Side-chain changes in a minibinder against a staphylobilin-producing heme oxygenase

The target is a staphylobilin-producing heme oxygenase from Bacillaceae: MYVVMNQLHVPAEGRDNVAGRFANSAEKMREVEGCLDFMFLQPAEDENYPVVLTKWESKEAYHNWIHSDAFKKAHQPRKENLDSSPTQSNKIFEYEVPHHL

The starting design is a helical minibinder of 93 residues: GREDARRALAQLEALDPEFDEGYGDTSKAPELVRRLIEILRDYQARSPRPRLREALRNLEEAAADPGVTDFQLFQEGDTVLDFARAVLRKAAQ

This is the structural model for those sequences.
Amino acid sequence: MYVVMNQLHVPAEGRDNVAGRFANSAEKMREVEGCLDFMFLQPAEDENYPVVLTKWESKEAYHNWIHSDAFKKAHQPRKENLDSSPTQSNKIFEYEVPHHL
Amino acid sequence: GREDARRALAQLEALDPEFDEGYGDTSKAPELVRRLIEILRDYQARSPRPRLREALRNLEEAAADPGVTDFQLFQEGDTVLDFARAVLRKAAQ
């Protein structure tokens, strides 16, 4: 099992807009081979950031996805909609999961 | 000013197609991010903007971190590029 957290550096006032962009992502991720879960996390404190959390059968399943045409296509609409781009930067954290339910 | 923003924006617009190609091959991420950092540093030295300063600092930290992979660096660079273009488009008006 492999977990990836994409921390989105978005000011508090932009977080609802960013969350709305992910509204259909869980359904889309059902079609991705080896994807076990998707969560969009809103921070409990303003000093924290939203996180897109994905869970994978393996590190290989995640790496196959990030190199896929499906991944590229999923990210192109964000790139074309610059006038409403509230995300300042992002940080991706990857985890091995030796203990889980 | 507006002229500084127009110059930096033109440089970012020229860099964007090279980032698009990075989705197929992220091995160029260190070079692309270095060029992005240089453009933003030059702009910020002339016309400092708080939001760009934070984005630039985060990108500089990623570029200097040996634990950051080429894919991770590429993704942060692409995000910062998009954000910076949006900010500079408004500043150039």
């Amino acid at each position: 099992m492999y977990v990836v957290m994409n921390q989105l550096h978005v000011p508090a006032e932009g977080r609802d807009n960013v969350a709305g962009r992910f509204a259909n992502s869980a359904e889309k991720m059902r079609e991705v081979e080896g994807c076990l879960d998707f969560m969009f996390l809103q921070p409990a404190e303003d000093e924290n950031y939203p996180v897109v959390l994905t869970k994978w059968e393996s590190k290989e399943a995640y790496h196959n996805w990030i190199h896929s045409d499906a991944f590229k296509k999923a990210h192109q609409p964000r790139k074309e909609n610059l006038d409403s781009s509230p995300t300042q930067s992002n940080k991706i954290f990857e985890y091995e999961v030796p203990h889980h339910l | 000013g507006r002229e500084d923003a127009r110059r930096a924006l033109a440089q970012l617009e020229a860099l964007d197609p090279e980032f698009d190609e990075g989705y197929g091959d992220t091995s160029k991420a260190p070079e692309l991010v270095r060029r992005l950092i240089e453009i933003l540093r030059d702009y910020q030295a002339r016309s400092p903007r708080p939001r760009l300063r934070e984005a630039l600092r985060n990108l500089e930290e990623a570029a200097a971190d040996p634990g950051v992979t080429d894919f991770q660096l590429f993704q942060e660079g692409d995000t910062v590029l998009d954000f910076a273009r949006a900010v500079l488009r408004k500043a150039a008006q």

The site on the target combines a strand running from Gln88 to Glu94, a helical patch carrying Ile66, Phe71 and His75, and a connecting stretch that includes Arg78, Lys79 and Leu82. Helix 4 of the binder reaches all of these regions. Helix 3 meets the strand and the target's His9, while helix 1 meets the helical patch and Lys79. The structures here are computed, so every effect on binding is a prediction rather than a measurement. Each candidate is compared with the baseline, the best design up to that point.

The first candidate changes threonine 79 to asparagine. This helix 4 threonine rests against the target's Thr87 and Ser89 and hydrogen bonds to Asn90. Predicted affinity is far lower, and the starting design remains the baseline. The variant has no reliable placement on the target. Asparagine can also hydrogen bond, so the compact, branched shape of threonine is probably what fits here.

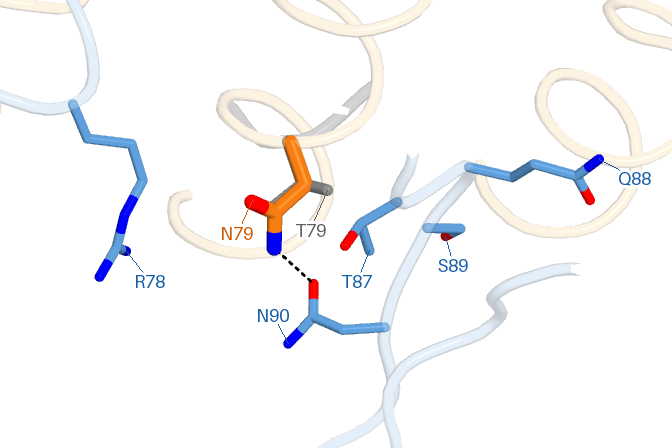
Threonine 79 to asparagine near target Thr87, Ser89 and Asn90, with the old side chain gray, the new one orange and target residues blue. In every panel, a dashed line is a polar contact in that particular model; the discussion ignores those that don't recur across predictions.

Farther along helix 4, the next mutation is arginine 85 to isoleucine. The arginine touches the target's Leu82 and lies close to its Lys79. By the model, this candidate is more likely to bind, and it becomes the baseline. Isoleucine keeps the leucine contact, although binder Asp20 no longer rests against Lys79. The likely benefit is the removal of a positive charge from beside another.

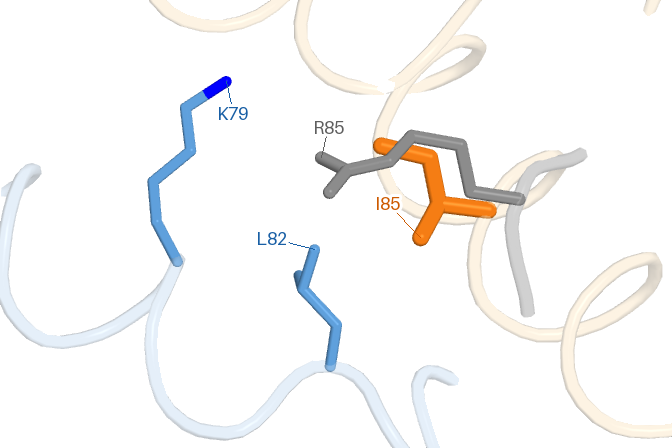
Arginine 85 to isoleucine, with target Lys79 and Leu82.

Next door comes alanine 86 to glutamine, where the alanine only grazes the target's Leu82. Predicted affinity is much higher, and the mutation is carried forward. Glutamine lies along Leu82 and hydrogen bonds to the backbone of target Ser85, which suggests that both its reach and its amide help. Elsewhere, binder Arg51 gains a salt bridge to target Glu13, binder Glu76 trades its salt bridge with Lys91 for a bond to the Ile92 backbone, and binder Asn58 loses a backbone hydrogen bond with Lys91.

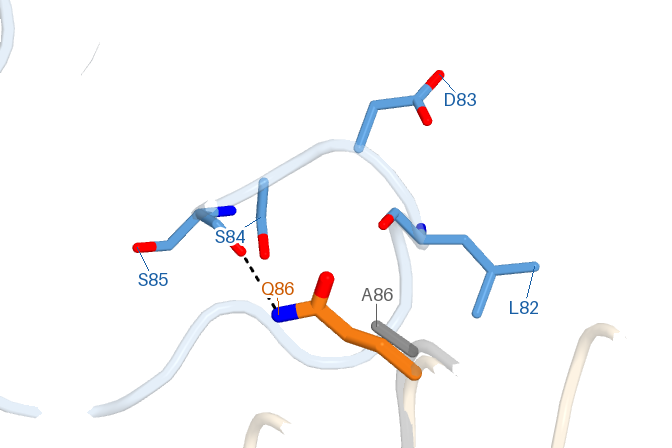
Alanine 86 to glutamine, with the target stretch from Leu82 to Ser85.

The next candidate pairs valine 80 to alanine with arginine 89 to glutamate, both on helix 4. The valine sits against target Ser89, and the arginine against Leu82. The pair is far less likely to bind, by the model, and is dropped. Alanine merely brushes target Gln88, glutamate finds no lasting partner, and binder Arg51 loses its contacts with Glu13 and Gln88. Lost packing is a plausible cause, but either mutation could be responsible.

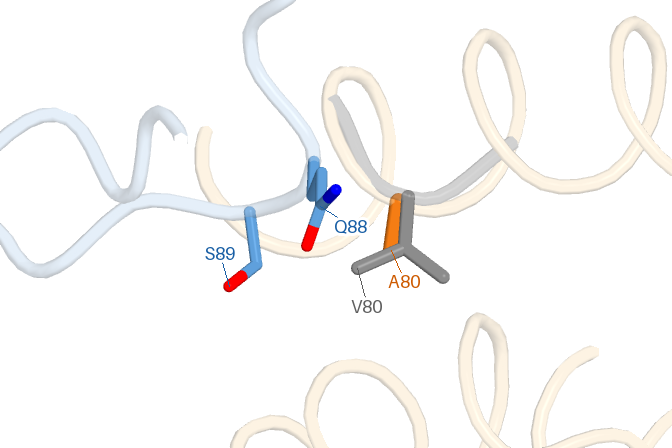
Valine 80 to alanine, with target Gln88 and Ser89.

Glutamine 75 to serine shortens a helix 4 side chain that leans on the target's Ile92. Predicted affinity is about the same, so the baseline stands. Serine hydrogen bonds to target Asn90, and the binder's Phe71 takes up contact with Ile92, perhaps compensating for the missing glutamine.

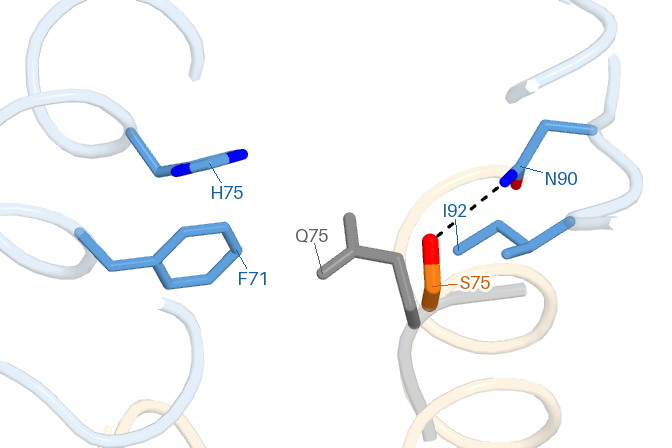
Glutamine 75 to serine, with target Phe71, His75, Asn90 and Ile92.

On helix 3, alanine 55 to leucine enlarges a residue in faint contact with target Gln88 and Ser89. The model makes binding much less likely, and alanine stays. No dependable bound arrangement emerges. There may simply be too little room for leucine between this helix and the target strand.

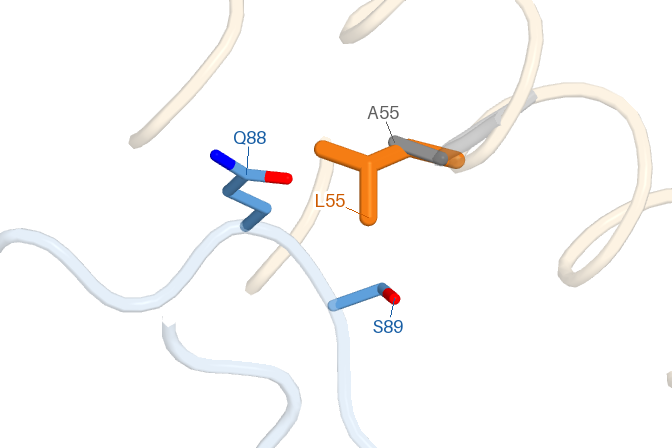
Alanine 55 to leucine, overlaid on the baseline pose beside target Gln88 and Ser89.

Threonine 79 to lysine returns to the residue that, in the current baseline, contacts target Ser89 and Asn90 and hydrogen bonds to the latter. Predicted affinity falls steeply, and threonine is retained. The model cannot settle on a complex. With asparagine and lysine both faring badly, the position appears to need a small side chain with a hydroxyl close to the helix.

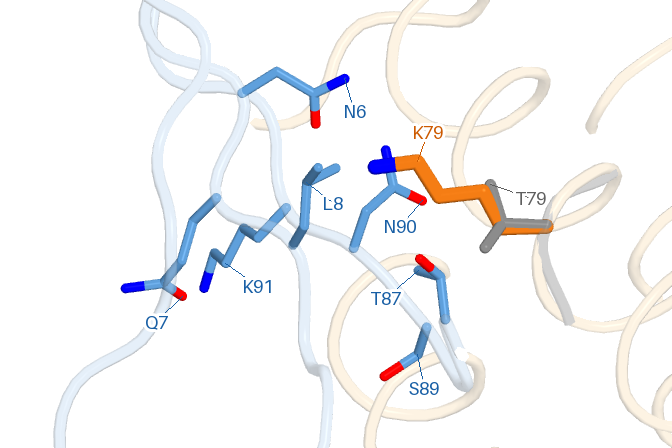
Threonine 79 to lysine, overlaid on the baseline pose near target Leu8, Ser89 and Asn90.

Asparagine 58 to isoleucine comes together with phenylalanine 71 to tryptophan. The asparagine, on helix 3, hydrogen bonds to target His9 and Ser89, while the phenylalanine, on helix 4, nestles against the target's Ile66 and Phe71. This candidate is far less likely to bind, by the model, and is set aside. Its position on the target is uncertain. Isoleucine cannot make the amide's hydrogen bonds and tryptophan may be too bulky, but their effects cannot be separated here.

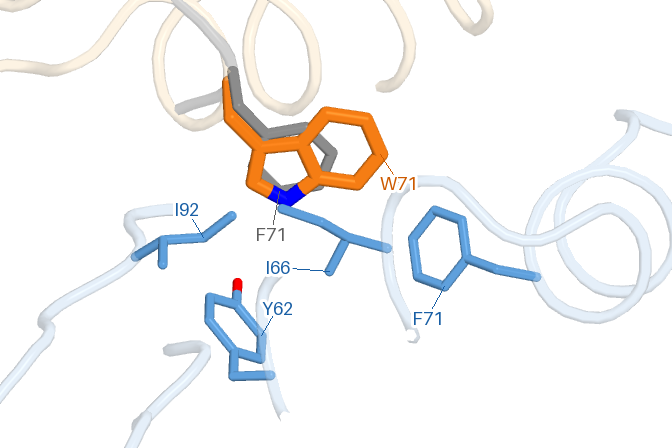
Phenylalanine 71 to tryptophan, overlaid on the baseline pose among target Tyr62, Ile66, Phe71 and Ile92.

Another pair combines glutamate 54 to arginine with phenylalanine 71 to aspartate. The helix 3 glutamate just reaches target Tyr49, and the phenylalanine has its nonpolar contacts with target Ile66 and Phe71. Predicted affinity is higher, and both mutations enter the baseline. Arginine stays at the fringe of Tyr49, whereas aspartate hydrogen bonds to target His63 and His67 while still touching Ile66. A carboxylate is a good partner for histidines, so that is a tempting explanation, but the charge reversal at position 54 could also contribute.

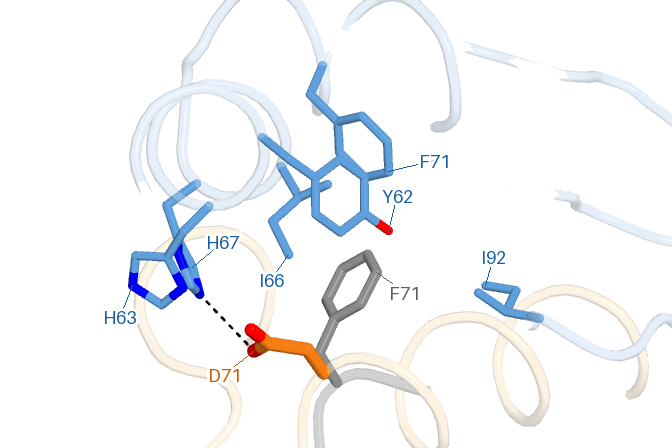
Phenylalanine 71 to aspartate, with target His63, Ile66 and His67.

The following candidate changes arginine 51 to aspartate and aspartate 71 to serine. The arginine, on helix 3, lies against target Gln88, and the aspartate holds the histidine bonds just described. There is little change in predicted affinity, and neither mutation is kept. The new residues only skim target Gln88 and Ile66, respectively, and binder Asp16 and Asp82 lose their salt bridges to Lys79. The contacts do not explain why this costs so little, and the result cautions against treating the histidine bonds as essential.

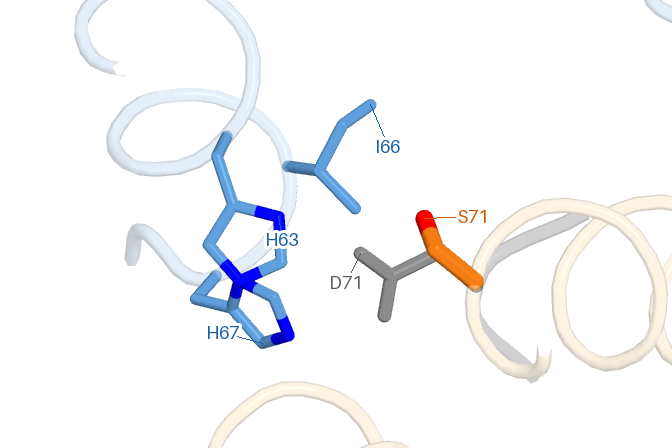
Aspartate 71 to serine, with target His63, Ile66 and His67.

Aspartate 82 to isoleucine replaces a helix 4 residue that forms a salt bridge with target Lys79. The candidate is about as likely to bind, by the model, and aspartate remains. Isoleucine rests against target Arg78, and binder Asp71 gains packing with His67. Surface salt bridges often contribute little because water competes for the charges, which may be why this exchange comes out even.

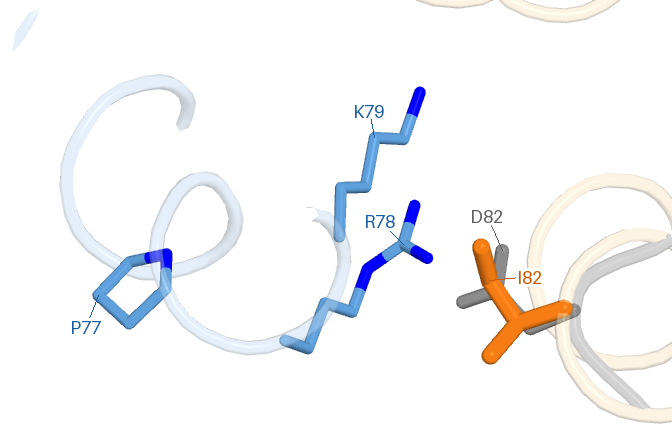
Aspartate 82 to isoleucine, with target Pro77, Arg78 and Lys79.

Glutamate 76 to lysine reverses a charge on helix 4, where the glutamate lies across target Asn90 and Lys91 and hydrogen bonds to the Ile92 backbone. Predicted affinity is much lower, so the baseline keeps glutamate. Lysine bonds to the Asn90 backbone instead, while binder Thr79 loses its hold on Asn90 and binder Asn58 its bond to His9. The lysine side chain cannot accept a hydrogen bond as glutamate does, and it seems to unsettle the neighboring contacts too.

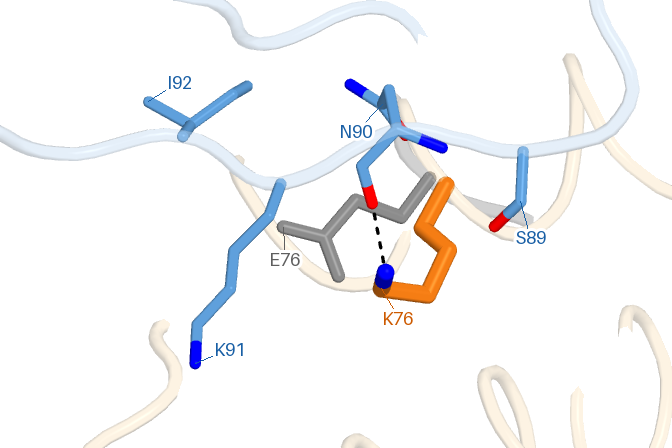
Glutamate 76 to lysine, with the target strand from Ser89 to Ile92.

On helix 1, tyrosine 23 to leucine alters the residue lying over target Phe71, Lys72 and His75. The model finds binding about equally likely, and the baseline is unchanged. Leucine covers the same residues, and binder Gly24 gains a backbone hydrogen bond to His67. An aromatic ring is apparently unnecessary here.

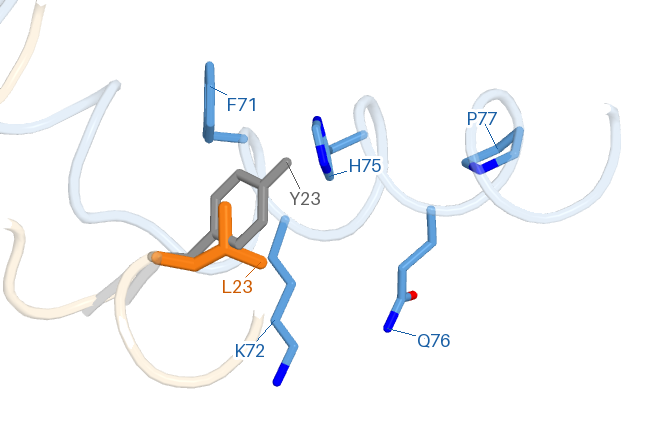
Tyrosine 23 to leucine, with target Phe71, Lys72 and His75.

Back on helix 4, aspartate 78 to asparagine accompanies phenylalanine 83 to isoleucine. In this baseline the aspartate has no persistent target partner, and the phenylalanine leans on target Gln88. Predicted affinity drops sharply, and the pair is discarded. The model offers no trustworthy complex to inspect. Losing the broad ring against Gln88 is the more obvious suspect, though the lost negative charge may matter as well.

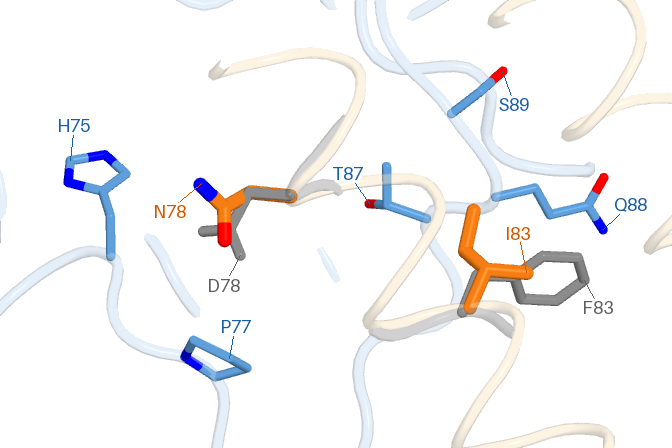
Aspartate 78 to asparagine and phenylalanine 83 to isoleucine, overlaid on the baseline pose near target His75, Pro77 and Gln88.

Asparagine 58 to isoleucine now appears with aspartate 71 to phenylalanine. The asparagine bonds to target His9 and Ser89, and the aspartate to His63 and His67. By the model, binding is far less likely, and the baseline holds. Again the binder has no well-defined placement. Earlier baselines accommodate phenylalanine at position 71, and both candidates carrying isoleucine 58 fare badly, so suspicion falls on the loss of the asparagine, although that mutation is not tested alone.

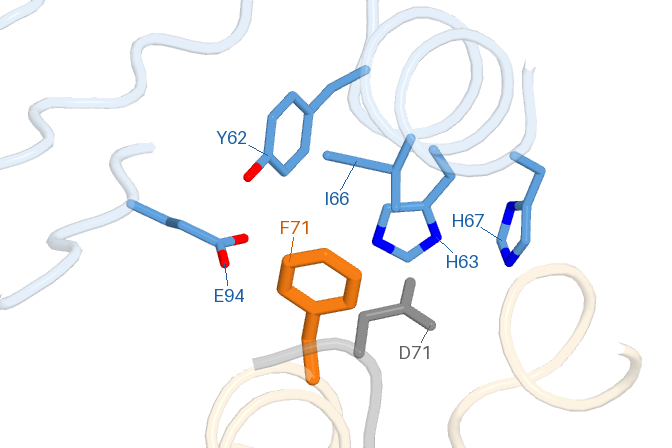
Aspartate 71 to phenylalanine, with target Tyr62, His63, Ile66 and His67.

Glutamate 76 to aspartate keeps the charge but removes a methylene from the side chain that meets target Asn90, Lys91 and the Ile92 backbone. Predicted affinity is far lower, and glutamate stays. No convincing docked structure results. Taken with the lysine variant, this suggests that the position needs both a hydrogen bond acceptor and the length to carry it to the strand.

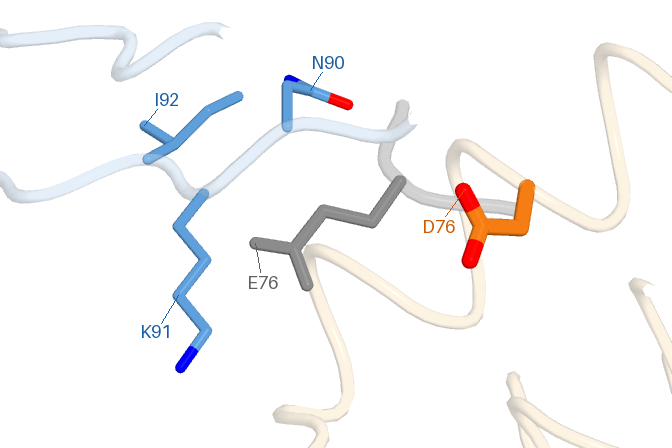
Glutamate 76 to aspartate, with target Asn90, Lys91 and Ile92.

Arginine 51 to methionine and phenylalanine 83 to tyrosine change residues that both touch target Gln88. Predicted affinity holds roughly level, and neither is adopted. Both replacements maintain the Gln88 contact, while binder Asp82 loses its salt bridge with Lys79. Tyrosine presumably offers the same flat face as phenylalanine.

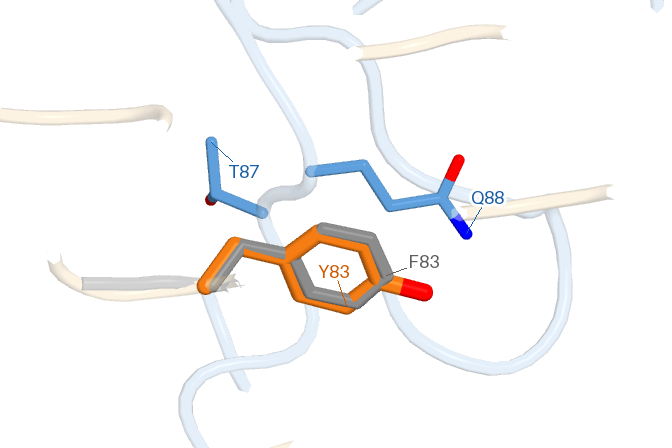
Phenylalanine 83 to tyrosine, with target Thr87 and Gln88.

Arginine 51 to methionine is then made alone, at the same contact with target Gln88. This candidate is no more or less likely to bind, by the model, and arginine remains. Methionine preserves the contact, suggesting that the positive charge adds little.

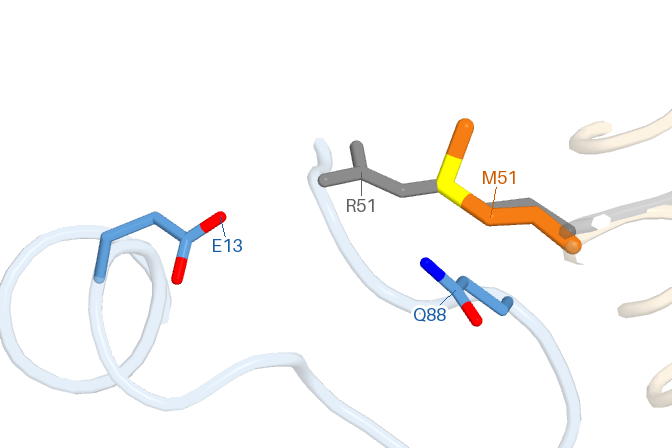
Arginine 51 to methionine, with target Glu13 and Gln88.

Tyrosine 23 to glutamate puts an acid in place of the ring that covers target Phe71, Lys72 and His75. Predicted affinity is essentially unchanged, and tyrosine is kept. Glutamate makes only glancing contact with target His67 and Lys72. Since leucine retains the packing and glutamate gives it up with the same outcome, this position probably carries little of the interface.

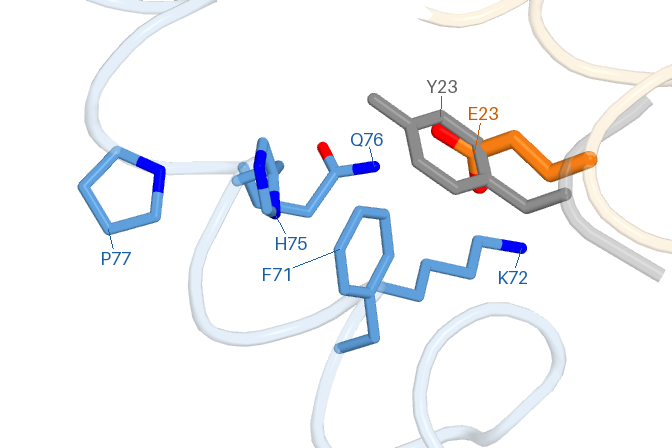
Tyrosine 23 to glutamate, with target Phe71, Lys72 and His75.

The best design overall carries glutamate 54 to arginine, phenylalanine 71 to aspartate, arginine 85 to isoleucine and alanine 86 to glutamine: GREDARRALAQLEALDPEFDEGYGDTSKAPELVRRLIEILRDYQARSPRPRLRRALRNLEEAAADPGVTDDQLFQEGDTVLDFAIQVLRKAAQ

Its predicted affinity is far higher than that of the starting design, and its interface is modeled with confidence.

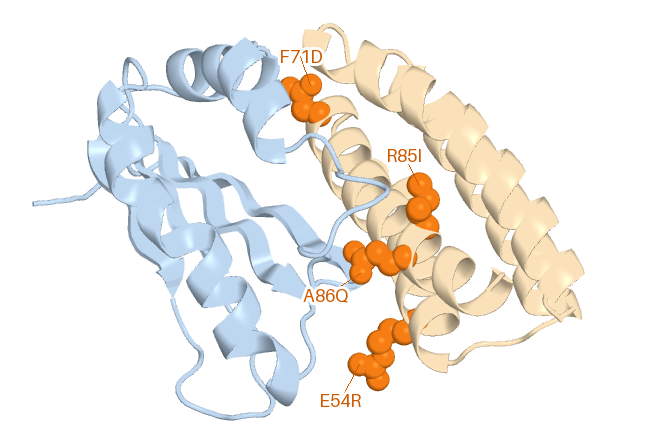
The final complex, with the target pale blue, the binder pale orange and the side chains that differ from the start as orange spheres.

The predictions favor a binder that fits closely along the target strand from Gln88 to Ile92. On the binder, that means a compact threonine at 79 and a full-length glutamate at 76, with a small residue at 55. Paired mutations point, less directly, to a hydrogen-bonding asparagine at 58, valine at 80 and an aromatic ring at 83. Facing the target's Lys79 to Ser85 stretch, the model prefers an uncharged, nonpolar residue at binder position 85 and a glutamine at 86 that can reach the backbone. Aspartate at 71 is favored together with arginine at 54, though its histidine bonds appear dispensable.

Binder positions 23, 51, 75 and 82 accept quite different side chains with little predicted effect. The changes to avoid, by the model, are a positive charge beside the target's Lys79, added bulk at binder positions 55 or 79, and a shorter or oppositely charged side chain at 76.